The target is a pyridoxamine 5'-phosphate oxidase putative domain-containing protein from Actinomycetota.

Target sequence: MSVRIDPTQVAGAVARRPFAYVITVSSDDGPHVRAVVAQWLGESFVARVGRRTTNNVEETGTATIVWPPLSVGERRHEYDDHTVIADCSAKCRDNGDSHELTAKPKGAVWHRPAK

Starting binder: DELEELLALLDAIAYALKKIIKRYGNRFFSSDNPFRFRIDDNEVEIRVEDGELRARIDDEEVVVPLE

Structure prediction before any mutation:
Amino acid sequence: MSVRIDPTQVAGAVARRPFAYVITVSSDDGPHVRAVVAQWLGESFVARVGRRTTNNVEETGTATIVWPPLSVGERRHEYDDHTVIADCSAKCRDNGDSHELTAKPKGAVWHRPAK
Amino acid sequence: DELEELLALLDAIAYALKKIIKRYGNRFFSSDNPFRFRIDDNEVEIRVEDGELRARIDDEEVVVPLE
């Protein structure tokens, strides 16, 4: 079951969730999942990523980002037991040995985990 | 409970991969060569079987129907 989040409000929705997973794809190599520590610059998600994520984003211009639910002891409010899933437009910047992902949510949901 | 959190994360990743399957097909998720990756120290396998996306971590499995 999924409940829509306004894309401009994703940063606020996940403000208490520092860890996320970036999912990208290429036509030749398929999907890739990378754990990241998230930071926000306004409405854009910013994270350090590797070459596979960068190559996939250069091909597709997109990324899907997943924030797991808060741990049981941290849950206070409605939707703290839900995952946040955001479909984003994305770019990567290559500055030598490191790559920076910038992703802007275009659609997002609170997703209730399957039992 | 650490297992419950891992299963919830696996469910979310599998749900997100469903959109990739819709766009690119399921060729990266065959039973013979499933998609594999790691979450922390846990190995994850994801495959499409019987019209469903099946994600497994250790001995636990989450099933996400393809629409």
């Amino acid at each position: 079951m999924s409940v829509r989040i306004d894309p401009t409000q994703v940063a606020g929705a996940v403000a208490r969730r520092p860890f996320a997973y970036v999912i990208t794809v290429s036509s030749d190599d398929g999907p890739h999942v990378r754990a990241v520590v998230a930071q926000w610059l306004g409405e854009s998600f910013v994270a350090r990523v590797g070459r596979r994520t960068t190559n996939n984003v250069e091909e597709t211009g997109t990324a899907t980002i997943v924030w797991p639910p808060l741990s049981v002891g941290e849950r206070r409010h409605e939707y703290d037991d839900h995952t946040v899933i955001a479909d984003c437009s994305a770019k990567c910047r290559d500055n030598g040995d490191s790559h920076e992902l910038t992703a802007k949510p275009k659609g997002a949901v609170w997703h209730r985990p399957a039992k | 409970d650490e297992l419950e959190e891992l299963l919830a994360l696996l469910d979310a990743i599998a749900y997100a991969l469903k959109k990739i399957i819709k766009r690119y097909g399921n060729r990266f998720f065959s039973s013979d060569n499933p998609f594999r990756f790691r979450i922390d120290d846990n190995e994850v396998e994801i495959r499409v079987e019987d019209g469903e996306l099946r994600a497994r971590i250790d001995d636990e499995e989450v099933v996400v129907p393809l629409e």

All structures and outcomes here were computed, and none has been tested at the bench.

The first step, D11S/I13Q, gave a far poorer predicted binder than the start. Binder D11 had hydrogen-bonded to target H111 and the A114 backbone, while binder I13 had rested against target I23 and V33. The variant could not be placed reliably. A polar glutamine may suit that greasy patch badly, but either mutation could have been responsible.

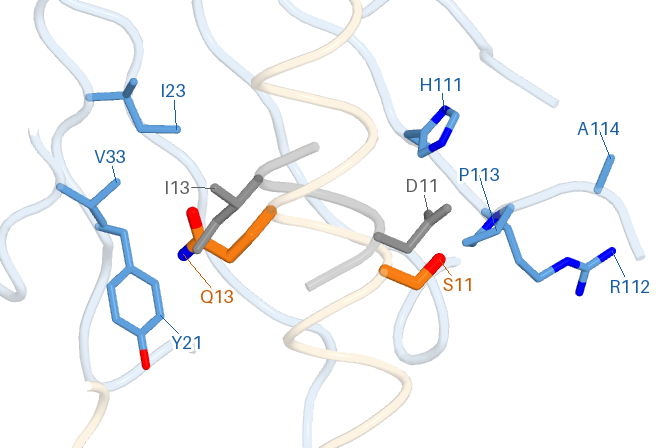
D11S/I13Q near target I23, V33, H111 and A114, with old side chains gray, new ones orange and target residues blue. These views use one predicted model apiece and draw its polar contacts as dashes; some don't hold up in repeat predictions, and the text doesn't count them.

F35V, in the binder's first strand, was predicted to be harmful. Phenylalanine had spanned target P31 and V33, whereas valine reached only P31, and several contacts from the binder's helix also disappeared. The shorter side chain probably covered this surface less well.

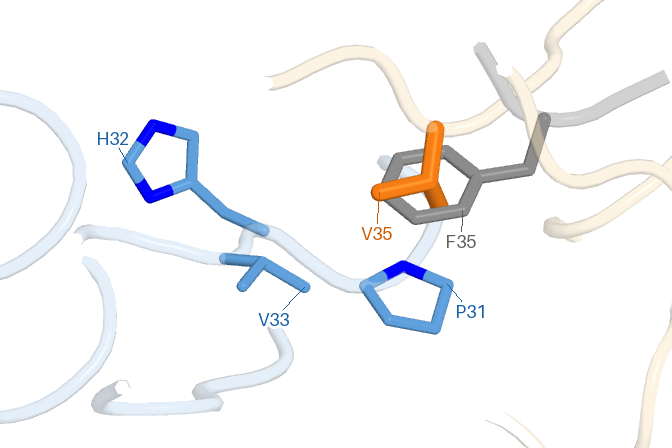
F35V beside target P31, H32 and V33.

R27S/F35V was also a poorer predicted binder, so the starting design stayed. This time the valine touched both P31 and V33 on the target. Binder R27 had hydrogen-bonded to the backbone of target S27, and its replacement found no lasting partner.

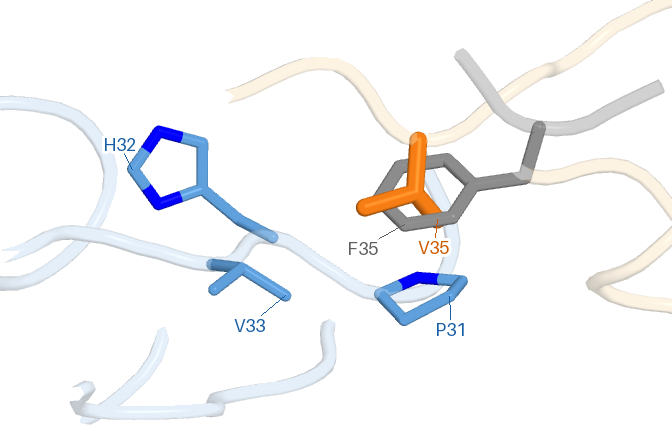
F35V, from R27S/F35V, with target P31, H32 and V33.

A12G, in the helix, was predicted to be helpful and became the best design so far. Alanine had leaned on target T83, while glycine only grazed target V66, T83, I85 and H111. Glycine usually costs helix stability, but removing the methyl may have let this helix settle more comfortably against the target.

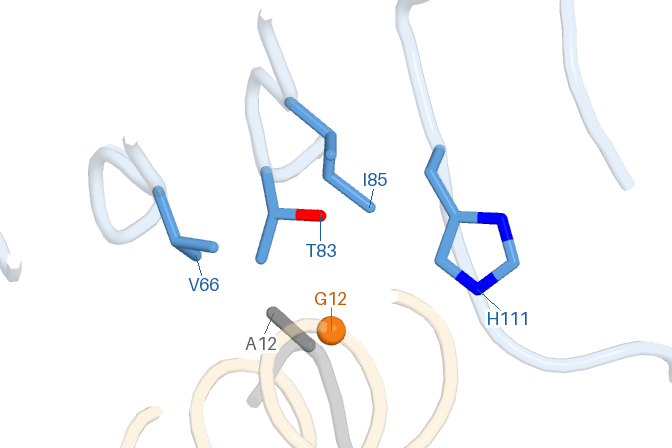
A12G facing target V66, T83, I85 and H111.

On that background, D1Q/G12K made a much poorer predicted binder, with no dependable placement on the target. Binder D1 had only brushed target V72. A long, charged lysine crowding the space around binder G12 seems the likelier cause, though the mutations were not separated.

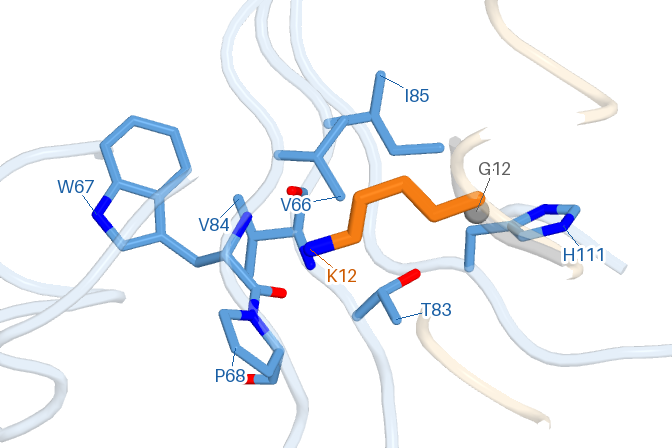
G12K overlaid on the earlier design's pose, near target V66, T83, I85 and H111.

A8L/F28L was predicted to be very harmful. Binder L8 kept alanine's contact with target P69 and added P113. In the binder's loop, F28 had lain along target D28, D29, G30 and P31, but leucine touched V25 instead, and binder R27 lost its hydrogen bond. The lost contacts cast more suspicion on the loop mutation.

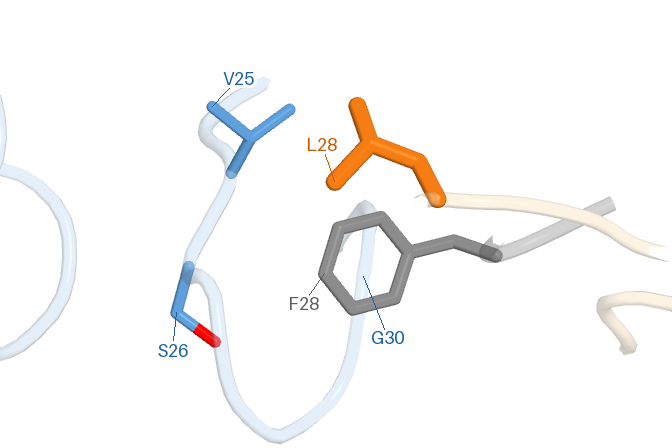
F28L near target V25, S26 and G30, with the old binder superimposed on the new pose.

N26H came out as harmless in the prediction, but it brought no gain and was not kept. Neither side chain at this binder loop position made a persistent contact with the target.

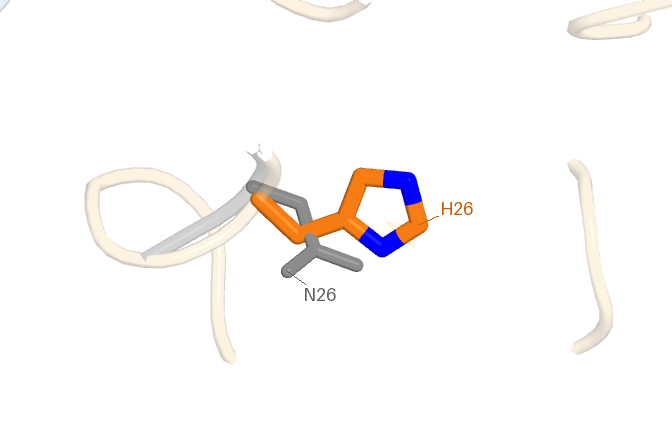
N26H, with no target residue near enough to draw.

Next came L9N/L17W, a far poorer predicted binder. Asparagine still met target Y21 and P68, but offered a polar amide where leucine had offered hydrocarbon. Binder L17 had skimmed target I23 and P31, and tryptophan pressed on both as well as V33. Its bulk may have disturbed the binder's loop, where R27 lost its hydrogen bond and F28 lost touch with target D28 and D29.

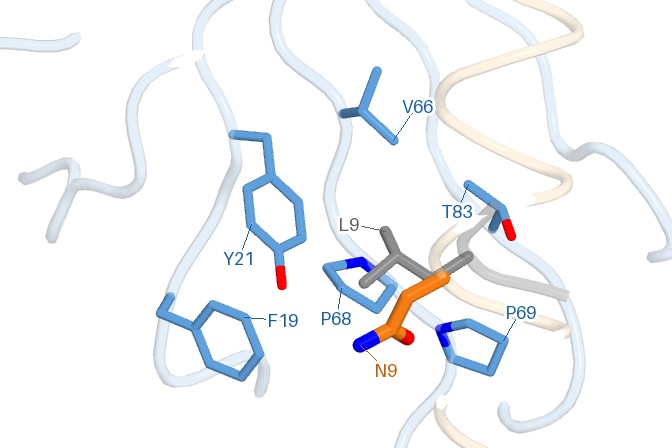
L9N among target residues including Y21, P68 and P69.

The prediction for F28L/F29Y was strongly harmful too. Binder Y29 kept the contact with target P31 that phenylalanine had made. Binder L28, however, had no stable hold on the target, and the neighboring R27 again gave up its hydrogen bond.

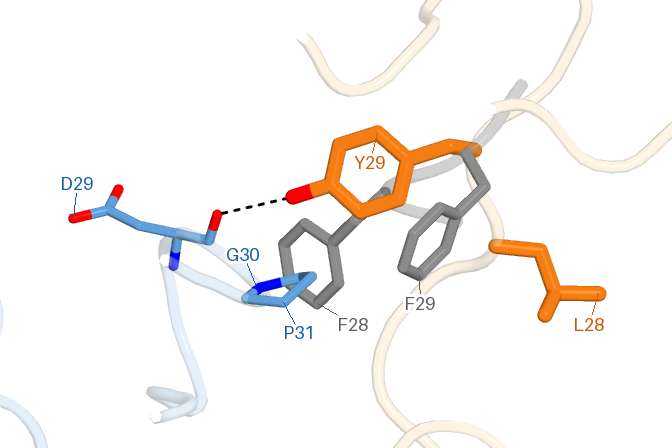
F28L/F29Y by target D29, G30 and P31, with the old binder superimposed on the new pose.

F28L alone was enough to make a far poorer predicted binder than the A12G design. Of the target stretch from D28 to P31, leucine retained only G30, and binder R27 lost its bond to target S27. A flat ring probably fits against this glycine-containing loop better than a branched chain does. This mutation could account for both earlier pairs that contained it, though that does not clear its partners.

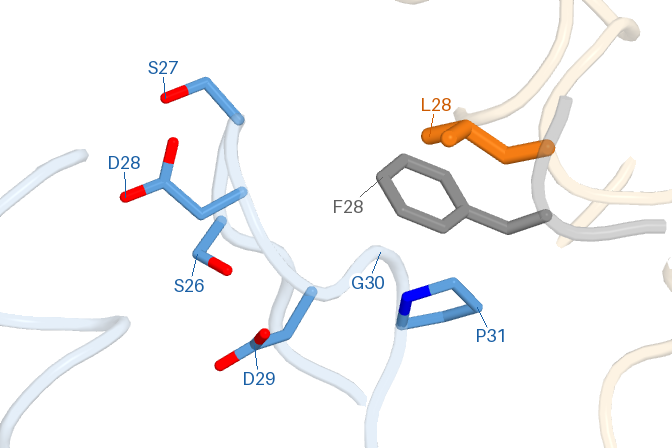
F28L along the target loop from S26 to P31.

D11H/N26H produced a better predicted binder, and both mutations were carried forward with A12G. Like the aspartate, binder H11 hydrogen-bonded to target H111 and touched P113, while binder H26 remained without a steady partner. Binder E4 gained salt bridges to target R75 and R112, although binder Y15 lost contact with target I85. Since N26H alone had been neutral, D11H probably supplied the benefit, perhaps by adjusting how the helix sat.

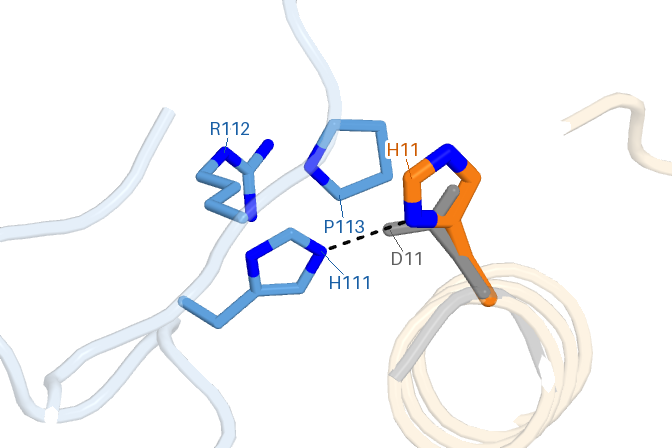
D11H next to target H111, R112 and P113.

Y15F was predicted to be harmless, leaving the best design so far unchanged. Either ring lay against target H111, suggesting that the hydroxyl mattered little. Binder E4 lost its salt bridge to target R112 without evident cost.

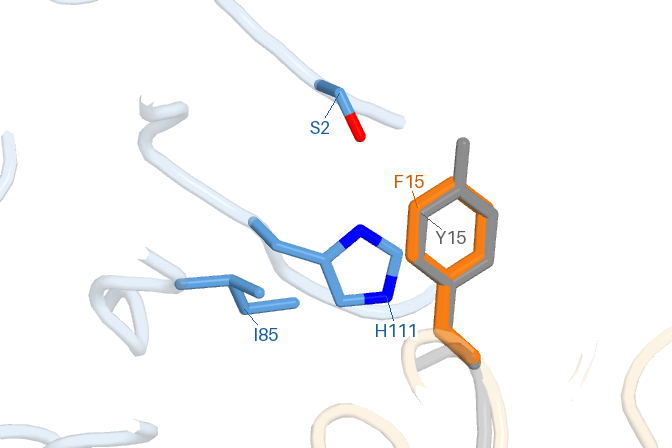
Y15F with target S2, I85 and H111.

With F37D, the design became a much poorer predicted binder and could no longer be positioned with confidence. This binder strand residue had covered target V33. A short, charged aspartate likely removed that hydrophobic contact, and it may also have unsettled the binder's own fold.

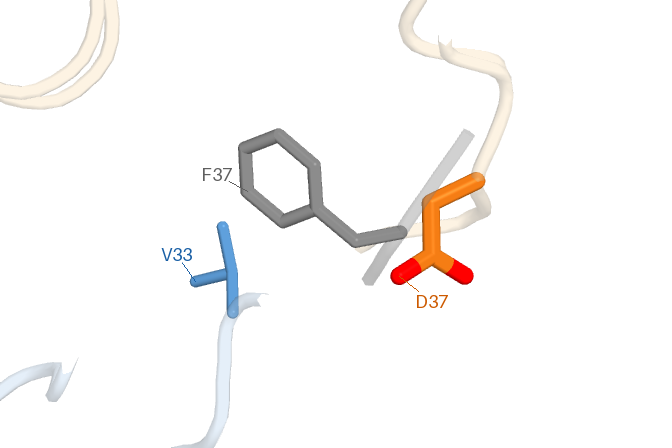
F37D opposite target V33.

I13V/F35M was predicted to do substantial harm. In the best design so far, binder I13 touched target Y21, I23 and V66, and valine kept only V66. Methionine preserved the phenylalanine's contacts with target P31, H32 and V33. Binder E4 lost its salt bridges, while binder E5 picked up target R75. Thinner packing at position 13 is a plausible cause, but losing the ring at 35 may also have mattered.

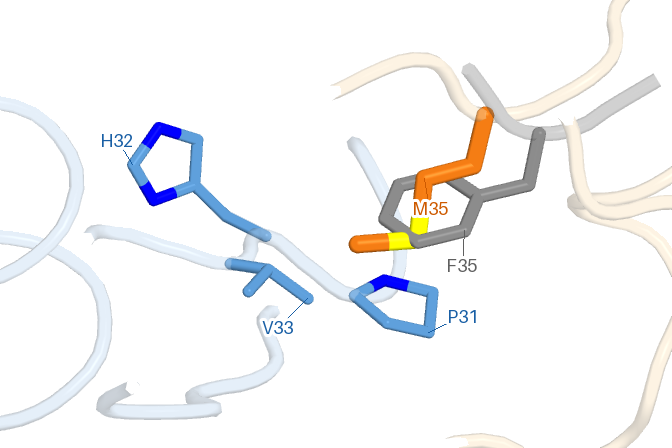
F35M against target P31, H32 and V33.

A8V/I20V yielded a better predicted binder and was kept. Binder A8 had touched only target P69, whereas valine also reached R112 and P113. Farther along the helix, V20 kept isoleucine's contact with target V25 and added P31, and binder K19 gained a hydrogen bond to target T64. The helix seems to have fitted more snugly, though neither valine can be credited separately.

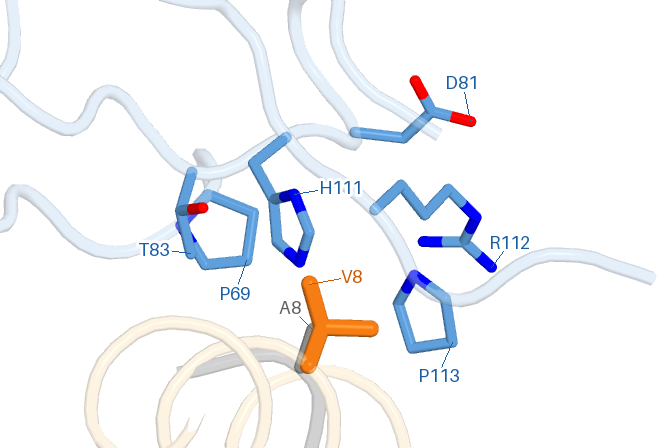
A8V near target P69, R112 and P113.

Against that design, I13V/K19R was predicted to be very harmful. Binder I13 had sat against target Y21 and V66, but valine made only glancing contact with I23 and V66. Arginine kept lysine's salt bridge to target D87 but lost the hydrogen bond to T64. Both pairs containing I13V fared badly, which hints that isoleucine's extra carbon mattered, although I13V was never tried alone.

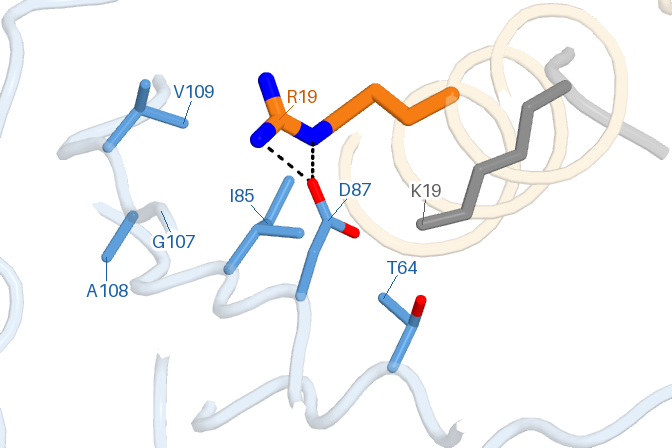
K19R near target T64, I85 and D87.

The best design overall carried A8V/D11H/A12G/I20V/N26H. It was a far better predicted binder than the start, with a confidently modelled interface.

Final binder: DELEELLVLLHGIAYALKKVIKRYGHRFFSSDNPFRFRIDDNEVEIRVEDGELRARIDDEEVVVPLE

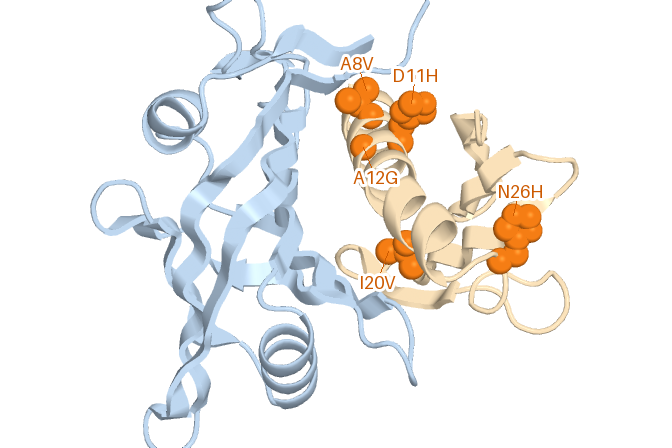
The final complex, with the target pale blue, the binder pale orange and side chains that differ from the start as orange spheres.

For this target, the predictions favor a mostly hydrophobic helix face backed by aromatic residues in the binder's loop and strand. The clearest preferences, each shown by a single mutation, are for phenylalanine at binder position 28 along the target's D28 to P31 loop, at 35 over target P31 to V33, and at 37 on target V33, plus glycine at binder position 12.

Paired mutations give softer support for binder L9 and I13 around target Y21, valines at 8 and 20, and histidine at 11 beside target H111. Either tyrosine or phenylalanine serves at binder position 15. The favored design also has polar links from binder E4 to target R75 and R112, from binder K19 to target T64 and D87, and from binder R27 to the target S27 backbone, though none was tested in isolation.

In the binder, the predictions argue against leucine at 28, valine at 35 and aspartate at 37. More tentatively, they disfavor a long charged residue at 12, a polar one at 9, a polar or shorter one at 13, and extra bulk at 17.